# Designing a minibinder against an Agriterribacter response regulator

The target is a response regulator from Agriterribacter, possibly a single domain of it: MTGKKIFILDDDRDILDSMRMVLEFKGYTIHTSASVENLKHISEKDPDLLLIDLWMSGVDGSDICRQLKNNTQTRHIPVVIISANANIKELSLNCKADGYLSKPFEIDELLSTVQRYTSNT

The starting minibinder is: MKKRKYKNKKLYLFVVDEDGEEIEEEVEDIEEAKEFAKKYGLSDDSKGNLNLTKNGDLKFYFYKNPDYEKPGIRVTFKKFLKIIKQFLEQ

Computed backbone of the complex, before any changes:
Amino acid sequence: MTGKKIFILDDDRDILDSMRMVLEFKGYTIHTSASVENLKHISEKDPDLLLIDLWMSGVDGSDICRQLKNNTQTRHIPVVIISANANIKELSLNCKADGYLSKPFEIDELLSTVQRYTSNT
Amino acid sequence: MKKRKYKNKKLYLFVVDEDGEEIEEEVEDIEEAKEFAKKYGLSDDSKGNLNLTKNGDLKFYFYKNPDYEKPGIRVTFKKFLKIIKQFLEQ
């Protein structure tokens, strides 16, 4: 079903723009941010899925995931972390992310991950 | 009336050889993309990186040597042709 809302937090604009295009072609509504400041209002936006890059300038995305999962207003939102780190599975478990996506990823990996975490709402 | 998001944006295909030298061609449609693939020996299963520039141009990079690979979403040439179709319709 189209109309699912995805929020992507990643400071790499080339990857952000490419992910946005691919997902918009599939009917998703995409909001992007390169800055953690825009997470202040995430509960008001209430997206169907958060994609969070673990490595951002000066910010650990796993800490962000942990904070979202510890907050009663946001813990219901599925979180998928994205990283090139070889230990991404362990990092995902430690921050209680709902899933992970290893860089480099293929388009079908991105699409199936998003579909998995937006189809159960 | 819908606005077409990518109308008048350009498509580029690249082969990046073993030494990192880029062979670039601008293509206007799927048939030109297939001609490029035939010329440089790409099959439907050849994988490359998809990149959308900030100017809205769509690029596909096929790397013969992965040491020169730049960031992008990995896609088969067959899937890239499907994306071209959607891109031109937008």
């Amino acid at each position: 079903m189209t109309g699912k809302k995805i929020f992507i937090l990643d400071d790499d604009r080339d990857i952000l723009d490419s992910m946005r295009m691919v997902l918009e072609f599939k009917g998703y509504t995409i909001h992007t941010s390169a800055s953690v400041e825009n997470l202040k209002h995430i509960s008001e936006k209430d997206p169907d899925l958060l994609l969070i890059d673990l490595w951002m300038s000066g910010v650990d995305g796993s800490d962000i995931c942990r904070q979202l999962k510890n907050n009663t207003q946001t813990r219901h939102i599925p979180v998928v972390i994205i990283s090139a780190n070889a230990n991404i599975k362990e990092l995902s478990l430690n921050c209680k992310a709902d899933g992970y996506l290893s860089k480099p990823f293929e388009i079908d990996e991105l699409l199936s991950t998003v579909q998995r975490y937006t189809s159960n709402t | 009336m819908k606005k077409r998001k990518y109308k008048n944006k350009k498509l580029y295909l690249f082969v990046v050889d073993e030494d990192g030298e880029e062979i670039e061609e601008e293509v206007e449609d799927i048939e030109e993309a297939k001609e490029f693939a035939k010329k440089y020996g790409l099959s439907d299963d050849s994988k490359g990186n998809l990149n959308l520039t900030k100017n809205g141009d769509l690029k596909f990079y096929f790397y013969k040597n992965p040491d020169y690979e730049k960031p992008g979403i990995r896609v088969t040439f067959k899937k890239f042709l499907k994306i071209i179709k959607q891109f031109l319709e937008q």

Everything said here about structure and binding comes from computed predictions, not from measurement.

## The binder's strands and flanking residues

The starting design is our first reference, and the first mutant carries Lys47Arg and Arg74Asn. Binder Lys47, on strand 3, forms a salt bridge with target Glu106. Binder Arg74, on strand 5, lies against target Pro104 and Glu106 and makes backbone hydrogen bonds with Phe105 and Ile107. The predicted interface is likely worse than that of the reference. No reliable pose emerges. Asparagine may be too short to cover the same surface, but the two edits cannot be separated.

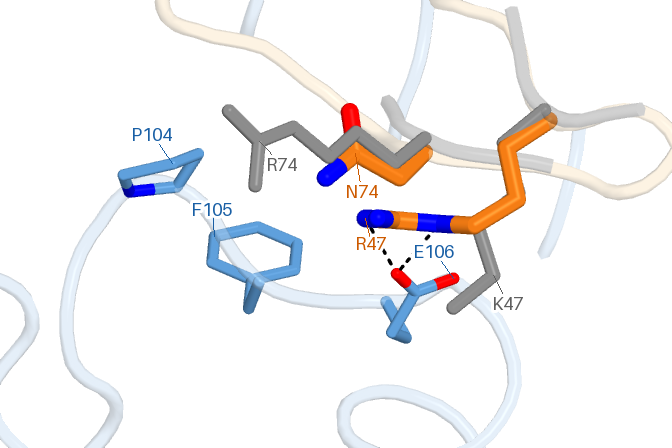
Arg74Asn and Lys47Arg beside target Pro104, Phe105 and Glu106, with old side chains in gray, new ones in orange and target residues in blue. The close-ups each come from a single predicted structure, whose polar contacts are dashed; the text follows the consensus of the predictions, so the two can differ.

Next come Lys5Asp and Leu50Arg. The binder's loop residue Lys5 pairs with target Glu24, while Leu50 rests on target Met21. Together the edits make for a worse predicted binder, with no settled placement. Either could be responsible: one puts like charges together, and the other brings a charge to a nonpolar contact.

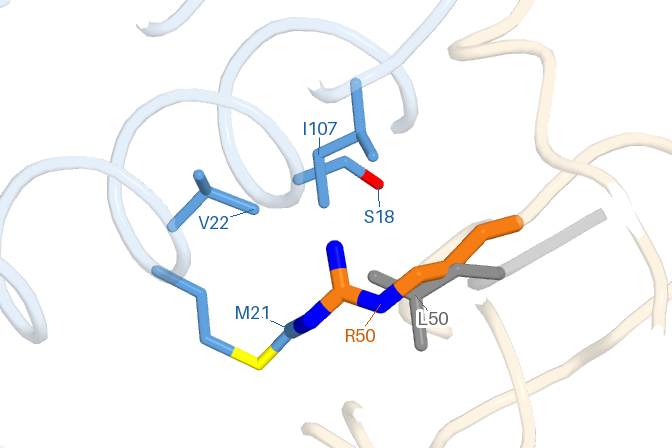
Leu50Arg with target Ser18, Met21, Val22 and Ile107.

Leu52His and Phe87Ile follow. Binder Leu52 contacts target Asp17 and Met21 and has a backbone hydrogen bond to Ser18; binder Phe87, in helix 2, grazes target Met21 and Phe25. In silico, this looks like a downgrade. The pose is uncertain, perhaps because polar histidine covers methionine less well than leucine does.

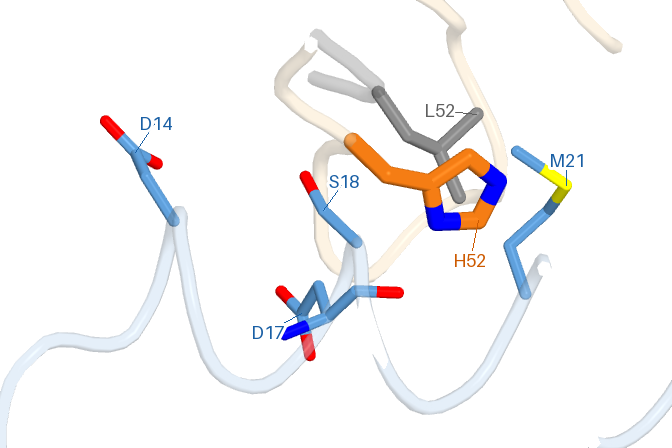
Leu52His with target Asp14, Asp17, Ser18 and Met21.

Lys5Phe and Gln90Phe replace the binder's partner for target Glu24 and its terminal residue, which leans on target Phe25. This mutant is expected to lose affinity. It has no dependable pose, and any aromatic packing it offers may not repay the lost salt bridge.

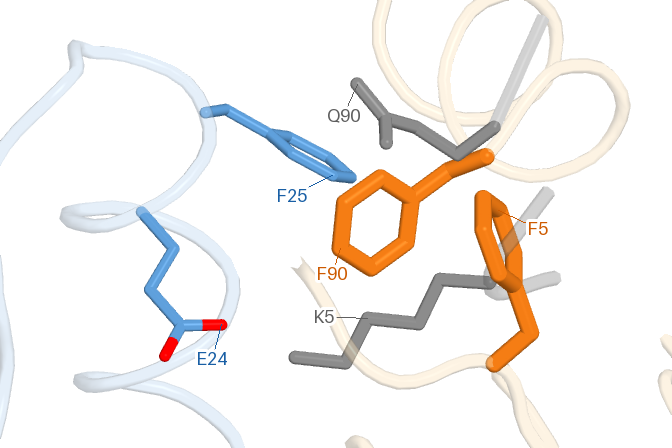
Gln90Phe and Lys5Phe with target Glu24 and Phe25.

Asn51Asp changes a strand 3 residue that only brushes target Asp14 and Ser18. For binding, the edit is predicted to be harmful, and the model cannot place the binder with confidence. Since the shape hardly changes, repulsion from target Asp14 is a plausible cause.

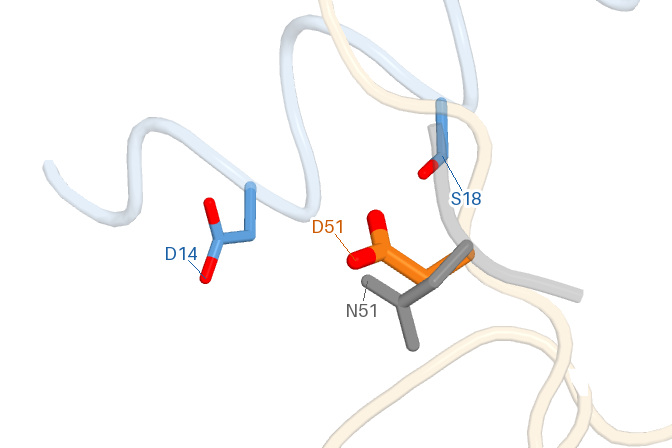
Asn51Asp with target Asp14 and Ser18.

Here we examine Lys47Tyr with Ile73Gln. Binder Lys47 pairs with target Glu106, and Ile73 nestles among target Ser18, Met19, Phe105 and Ile107. Predicted binding is diminished, leaving no convincing pose. Losing a salt bridge and burying a polar amide could each be costly. The starting design remains the reference.

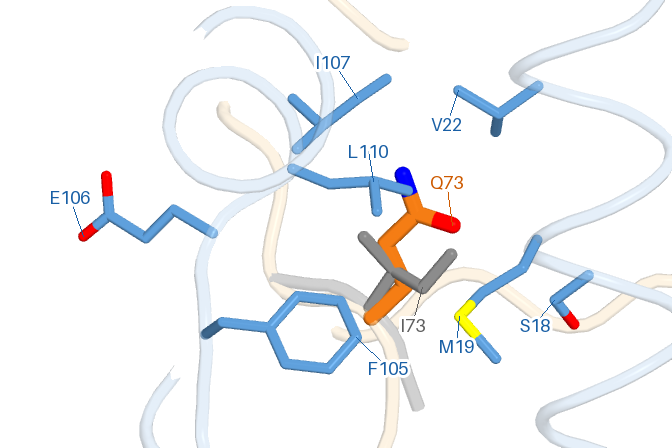
Ile73Gln, laid onto the earlier design's pose, with target Ser18, Met19, Val22, Phe105, Glu106, Ile107 and Leu110.

## Around the target's Pro104 to Ile107 stretch

Glu35Lys alters a helix 1 residue with no lasting target contact, and Lys47Arg alters the partner of target Glu106. The modelled interface is likely better than that of the reference, so both edits are carried forward. Binder Arg47 keeps the salt bridge, while Lys35 stays clear of the target. Arginine may hold the carboxylate better, or the added positive charge may suit this acidic surface. The result also points to Arg74Asn as the likelier problem in the first mutant.

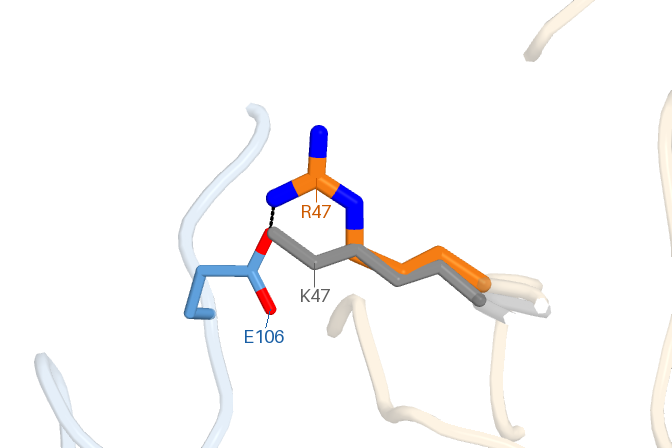
Lys47Arg with target Glu106.

Now consider Asn51Lys and Arg74Tyr. In the reference, binder Asn51 sits against target Asp14, and Arg74 runs along target Pro104 to Ile107. The pair makes for a much worse predicted binder, without a trustworthy pose. Lysine might seem suited to an aspartate, so suspicion falls on the loss of Arg74, though neither edit is isolated.

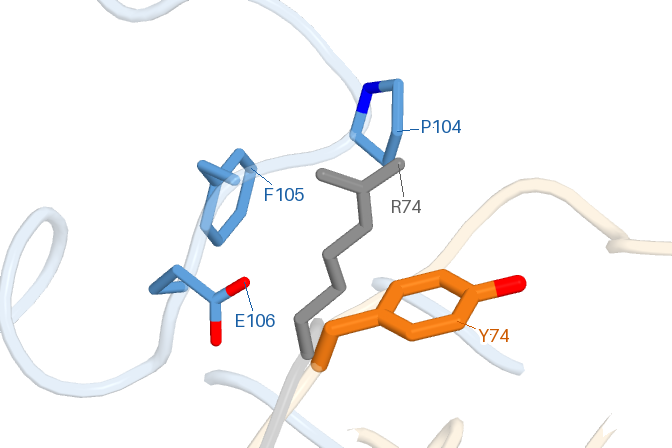
Arg74Tyr with target Pro104, Phe105 and Glu106.

Gly72Trp adds a large ring to the binder loop before strand 5, where glycine just reaches target Ile15, Pro104 and Phe105. Checked computationally, it looks like an upgrade, and the mutant becomes the reference. Trp72 keeps those light contacts and extends to target Asp12 and Asp14, although binder Leu50 loses its packing on target Met21, and Val75 on target Ile107. The ring probably covers surface that glycine leaves open, but such faint contacts explain the gain only partly.

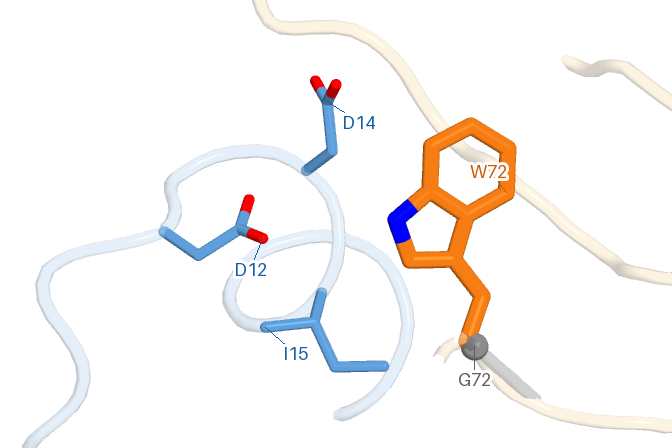
Gly72Trp with target Asp12, Asp14 and Ile15.

Lys82Glu reverses a charge in binder helix 2, at a position with no consistent target contact. The mutant is predicted to keep about the affinity of the reference and is not carried forward. Glu82 also stays off the target, which probably explains the tolerance. Binder Val75 regains its packing on target Ile107, to no evident benefit.

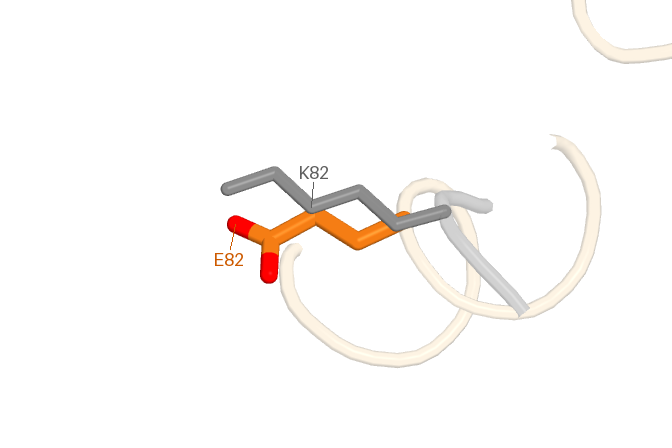
Lys82Glu, with no target residue near enough to be drawn.

Phe60Trp and Val75Ile enlarge two binder side chains. Phe60, on strand 4, makes no stable target contact, and Val75 skims target Glu106 and Ile107. For binding, the pair is predicted to be beneficial, and both enter the reference. Ile75 now packs against target Ile107, while Trp60 remains out of contact. Binder Arg47, Leu50 and Ile83 also gain packing on target Glu106, Met21 and Phe25, respectively. The extra methyl group may fill a gap, or the tryptophan may adjust the fold.

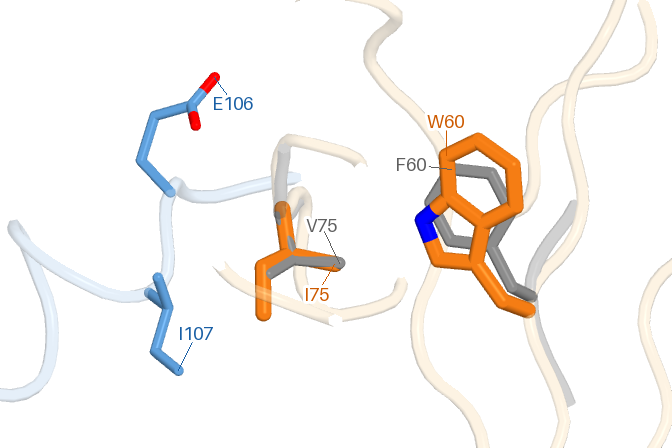
Val75Ile and Phe60Trp with target Glu106 and Ile107.

## The target's helical face and the interface rim

We turn to Leu50Trp and Leu52Ile. Both binder leucines touch target Met21, and Leu52 also meets target Asp17 and Ser18. Computed binding is greatly diminished, and no clear pose remains. Both replacements are hydrophobic, so shape seems to matter: tryptophan is much bulkier, and isoleucine branches closer to the backbone.

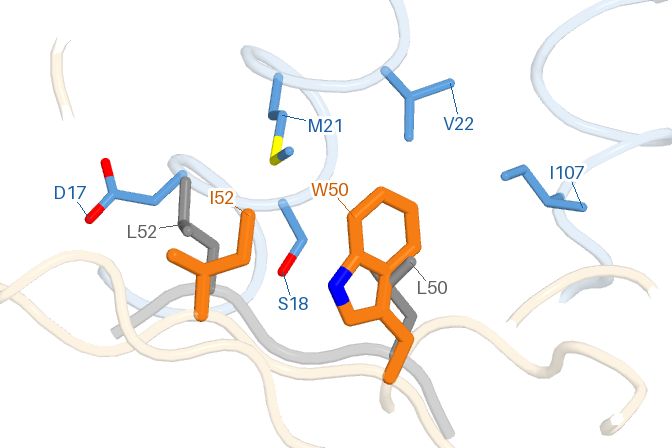
Leu52Ile and Leu50Trp with target Asp17, Ser18, Met21, Val22 and Ile107.

Lys54Leu and Lys79Leu remove two binder charges. Lys54 lightly touches target Asp14 and Asp17, and Lys79 forms a salt bridge with target Asp108. The predicted interface is likely far worse than that of the reference. The binder finds no reliable position, plausibly because leucine offers these carboxylates no charged partner.

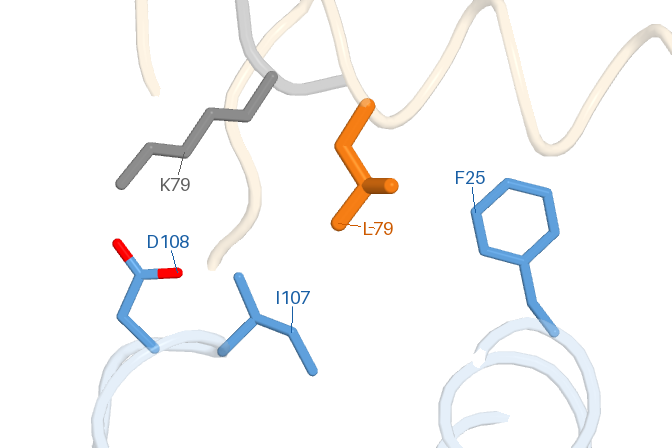
Lys79Leu with target Phe25, Ile107 and Asp108.

The next mutant combines Arg47Lys with Gln90Arg. Binder Arg47 both packs and pairs with target Glu106, while Gln90 has no steady contact in this reference. The edits make for a worse predicted binder. Yet Lys47 keeps both interactions, Arg90 reaches target Phe25, and binder Arg74 gains a salt bridge to target Glu106. The contacts do not explain the decline, though it is consistent with a preference for arginine at binder position 47.

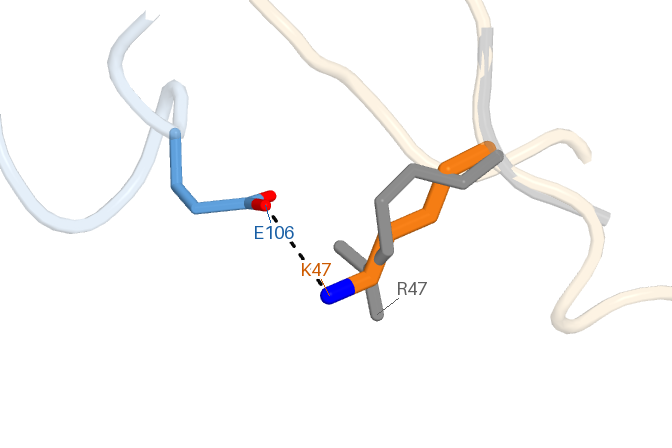
Arg47Lys with target Glu106.

Lys54Glu and Gln86Asn change the binder lysine near target Asp14 and Asp17 and the glutamine resting on target Phe25. In the model, this looks like a step down. Glu54 grazes only Asp17, and Asn86 still meets Phe25. Elsewhere, binder Tyr6 loses its packing on target Met21 and Phe25, and Arg47 its packing on target Glu106. Charge repulsion or the shorter amide may shift the binder.

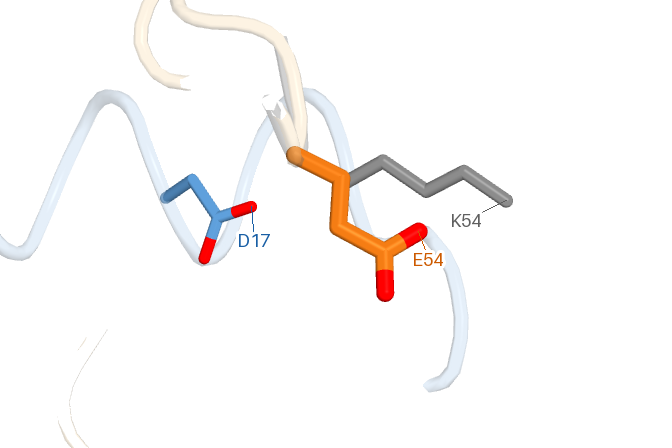
Lys54Glu with target Asp17.

## Binder loop 71–72 and the nearby strands

Trp72Gly comes paired with Gln86Glu. Binder Trp72 now packs against target Asp14, and Gln86 against target Phe25. The mutant is expected to lose a great deal of affinity. Gly72 merely skims target Ile15, Pro104 and Phe105, while Glu86 stays on Phe25. Binder Tyr6 slips off target Met21, and binder Pro71 off target Lys103. This fits the earlier gain from tryptophan alone, although the added negative charge may contribute.

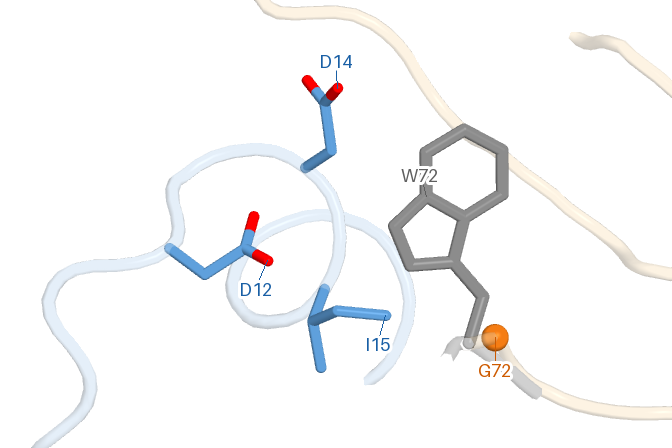
Trp72Gly with target Asp12, Asp14 and Ile15.

Phe14Ile changes a binder strand 1 residue with no steady target contact, and Pro71Tyr replaces the proline lying on target Lys103. The pair is predicted to benefit binding and is taken into the reference. Binder Ile14 stays out of contact, and Tyr71 only brushes target Asp14 and Pro104. However, Trp72 now packs on target Lys103 and Pro104, and Gln86 hydrogen bonds to the backbone of target Phe25, while Arg47 loses its packing on target Glu106. Removing proline may let the loop seat its tryptophan better, though an effect of Ile14 on the fold is also possible.

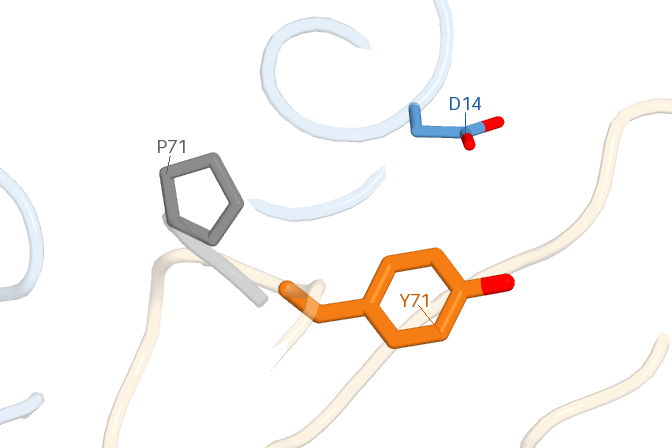
Pro71Tyr with target Asp14, the old binder laid onto the new pose.

Now take Leu52Arg and Arg74Asp. Binder Leu52 covers target Asp17, Ser18 and Met21, and Arg74 lines target Pro104 to Ile107. Predicted binding is sharply diminished, with no credible pose. One edit puts a charge against methionine and the other an acid beside target Glu106, and either might be enough.

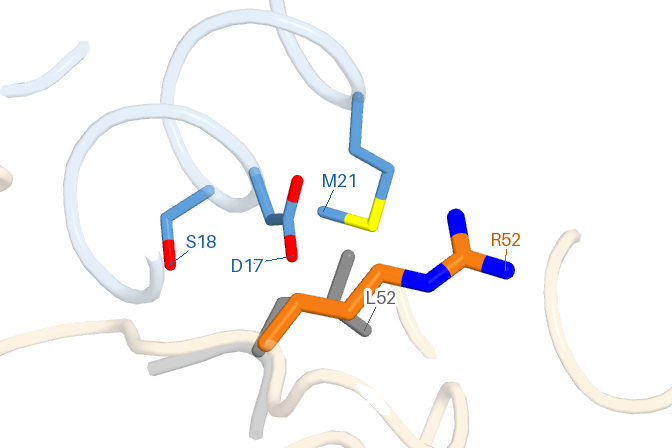
Leu52Arg with target Asp17, Ser18 and Met21.

Leu58Asp replaces a strand 4 leucine that rests on target Met21. The modelled interface is likely much worse than that of the reference, and the pose is unresolved. This edit stands alone, so the position itself matters. Aspartate probably pays heavily for shedding water at a nonpolar contact, and it may also destabilize the binder's sheet.

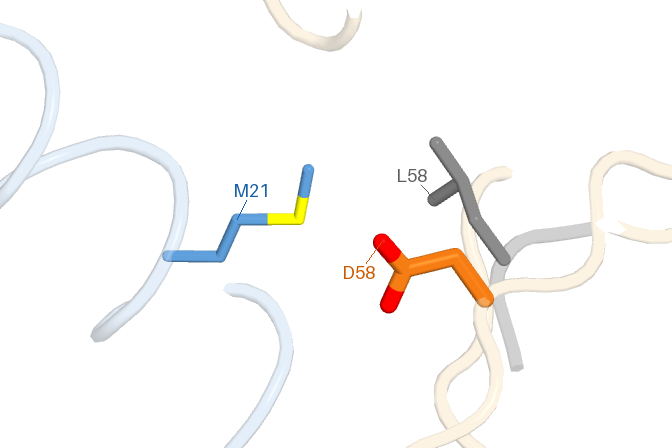
Leu58Asp with target Met21.

## What the target wants from a binder

The best design carries Phe14Ile, Glu35Lys, Lys47Arg, Phe60Trp, Pro71Tyr, Gly72Trp and Val75Ile. It has a confidently modelled interface and is predicted to bind far better than the starting design.

Its sequence is: MKKRKYKNKKLYLIVVDEDGEEIEEEVEDIEEAKKFAKKYGLSDDSRGNLNLTKNGDLKWYFYKNPDYEKYWIRITFKKFLKIIKQFLEQ

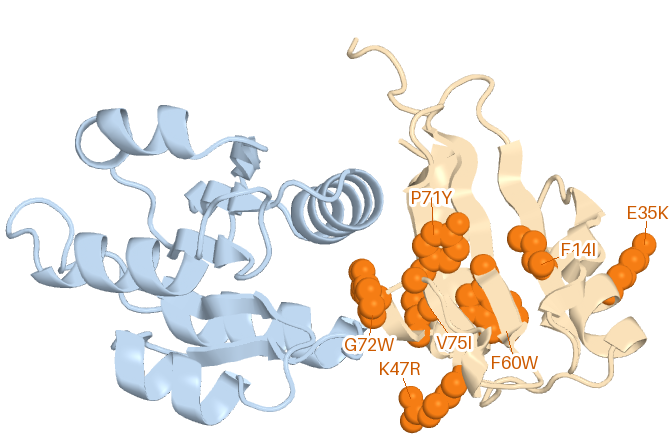
The final complex, with the target in pale blue, the binder in pale orange and side chains that differ from the start as orange spheres.

The predictions favor a nonpolar center. Binder Leu50, Leu52 and Leu58, with Tyr6 and Phe87, cover target Met21. Binder Ile73, Ile75 and Ile83 meet target Ile107, with Ile73 also reaching Met19 and Phe105. Target Phe25 is covered by binder Tyr6, Ile83, Gln86 and Gln90.

Along target Lys103 to Ile107, the models favor backbone pairing through binder positions 72 and 74. A large aromatic at 72, lying on target Ile15, Lys103 and Pro104, is the best-supported single gain, and every mutant lacking Arg74 fares worse. At the acidic rim, they favor positive partners: binder Lys5 for target Glu24, Arg47 for Glu106 and Lys79 for Asp108.

The predictions argue against acids at binder positions 51 and 58. With less certainty, because those edits come in pairs, they also disfavor polar or reshaped side chains at 50 and 52, a polar one at 73, and the loss of positive charge at the rim.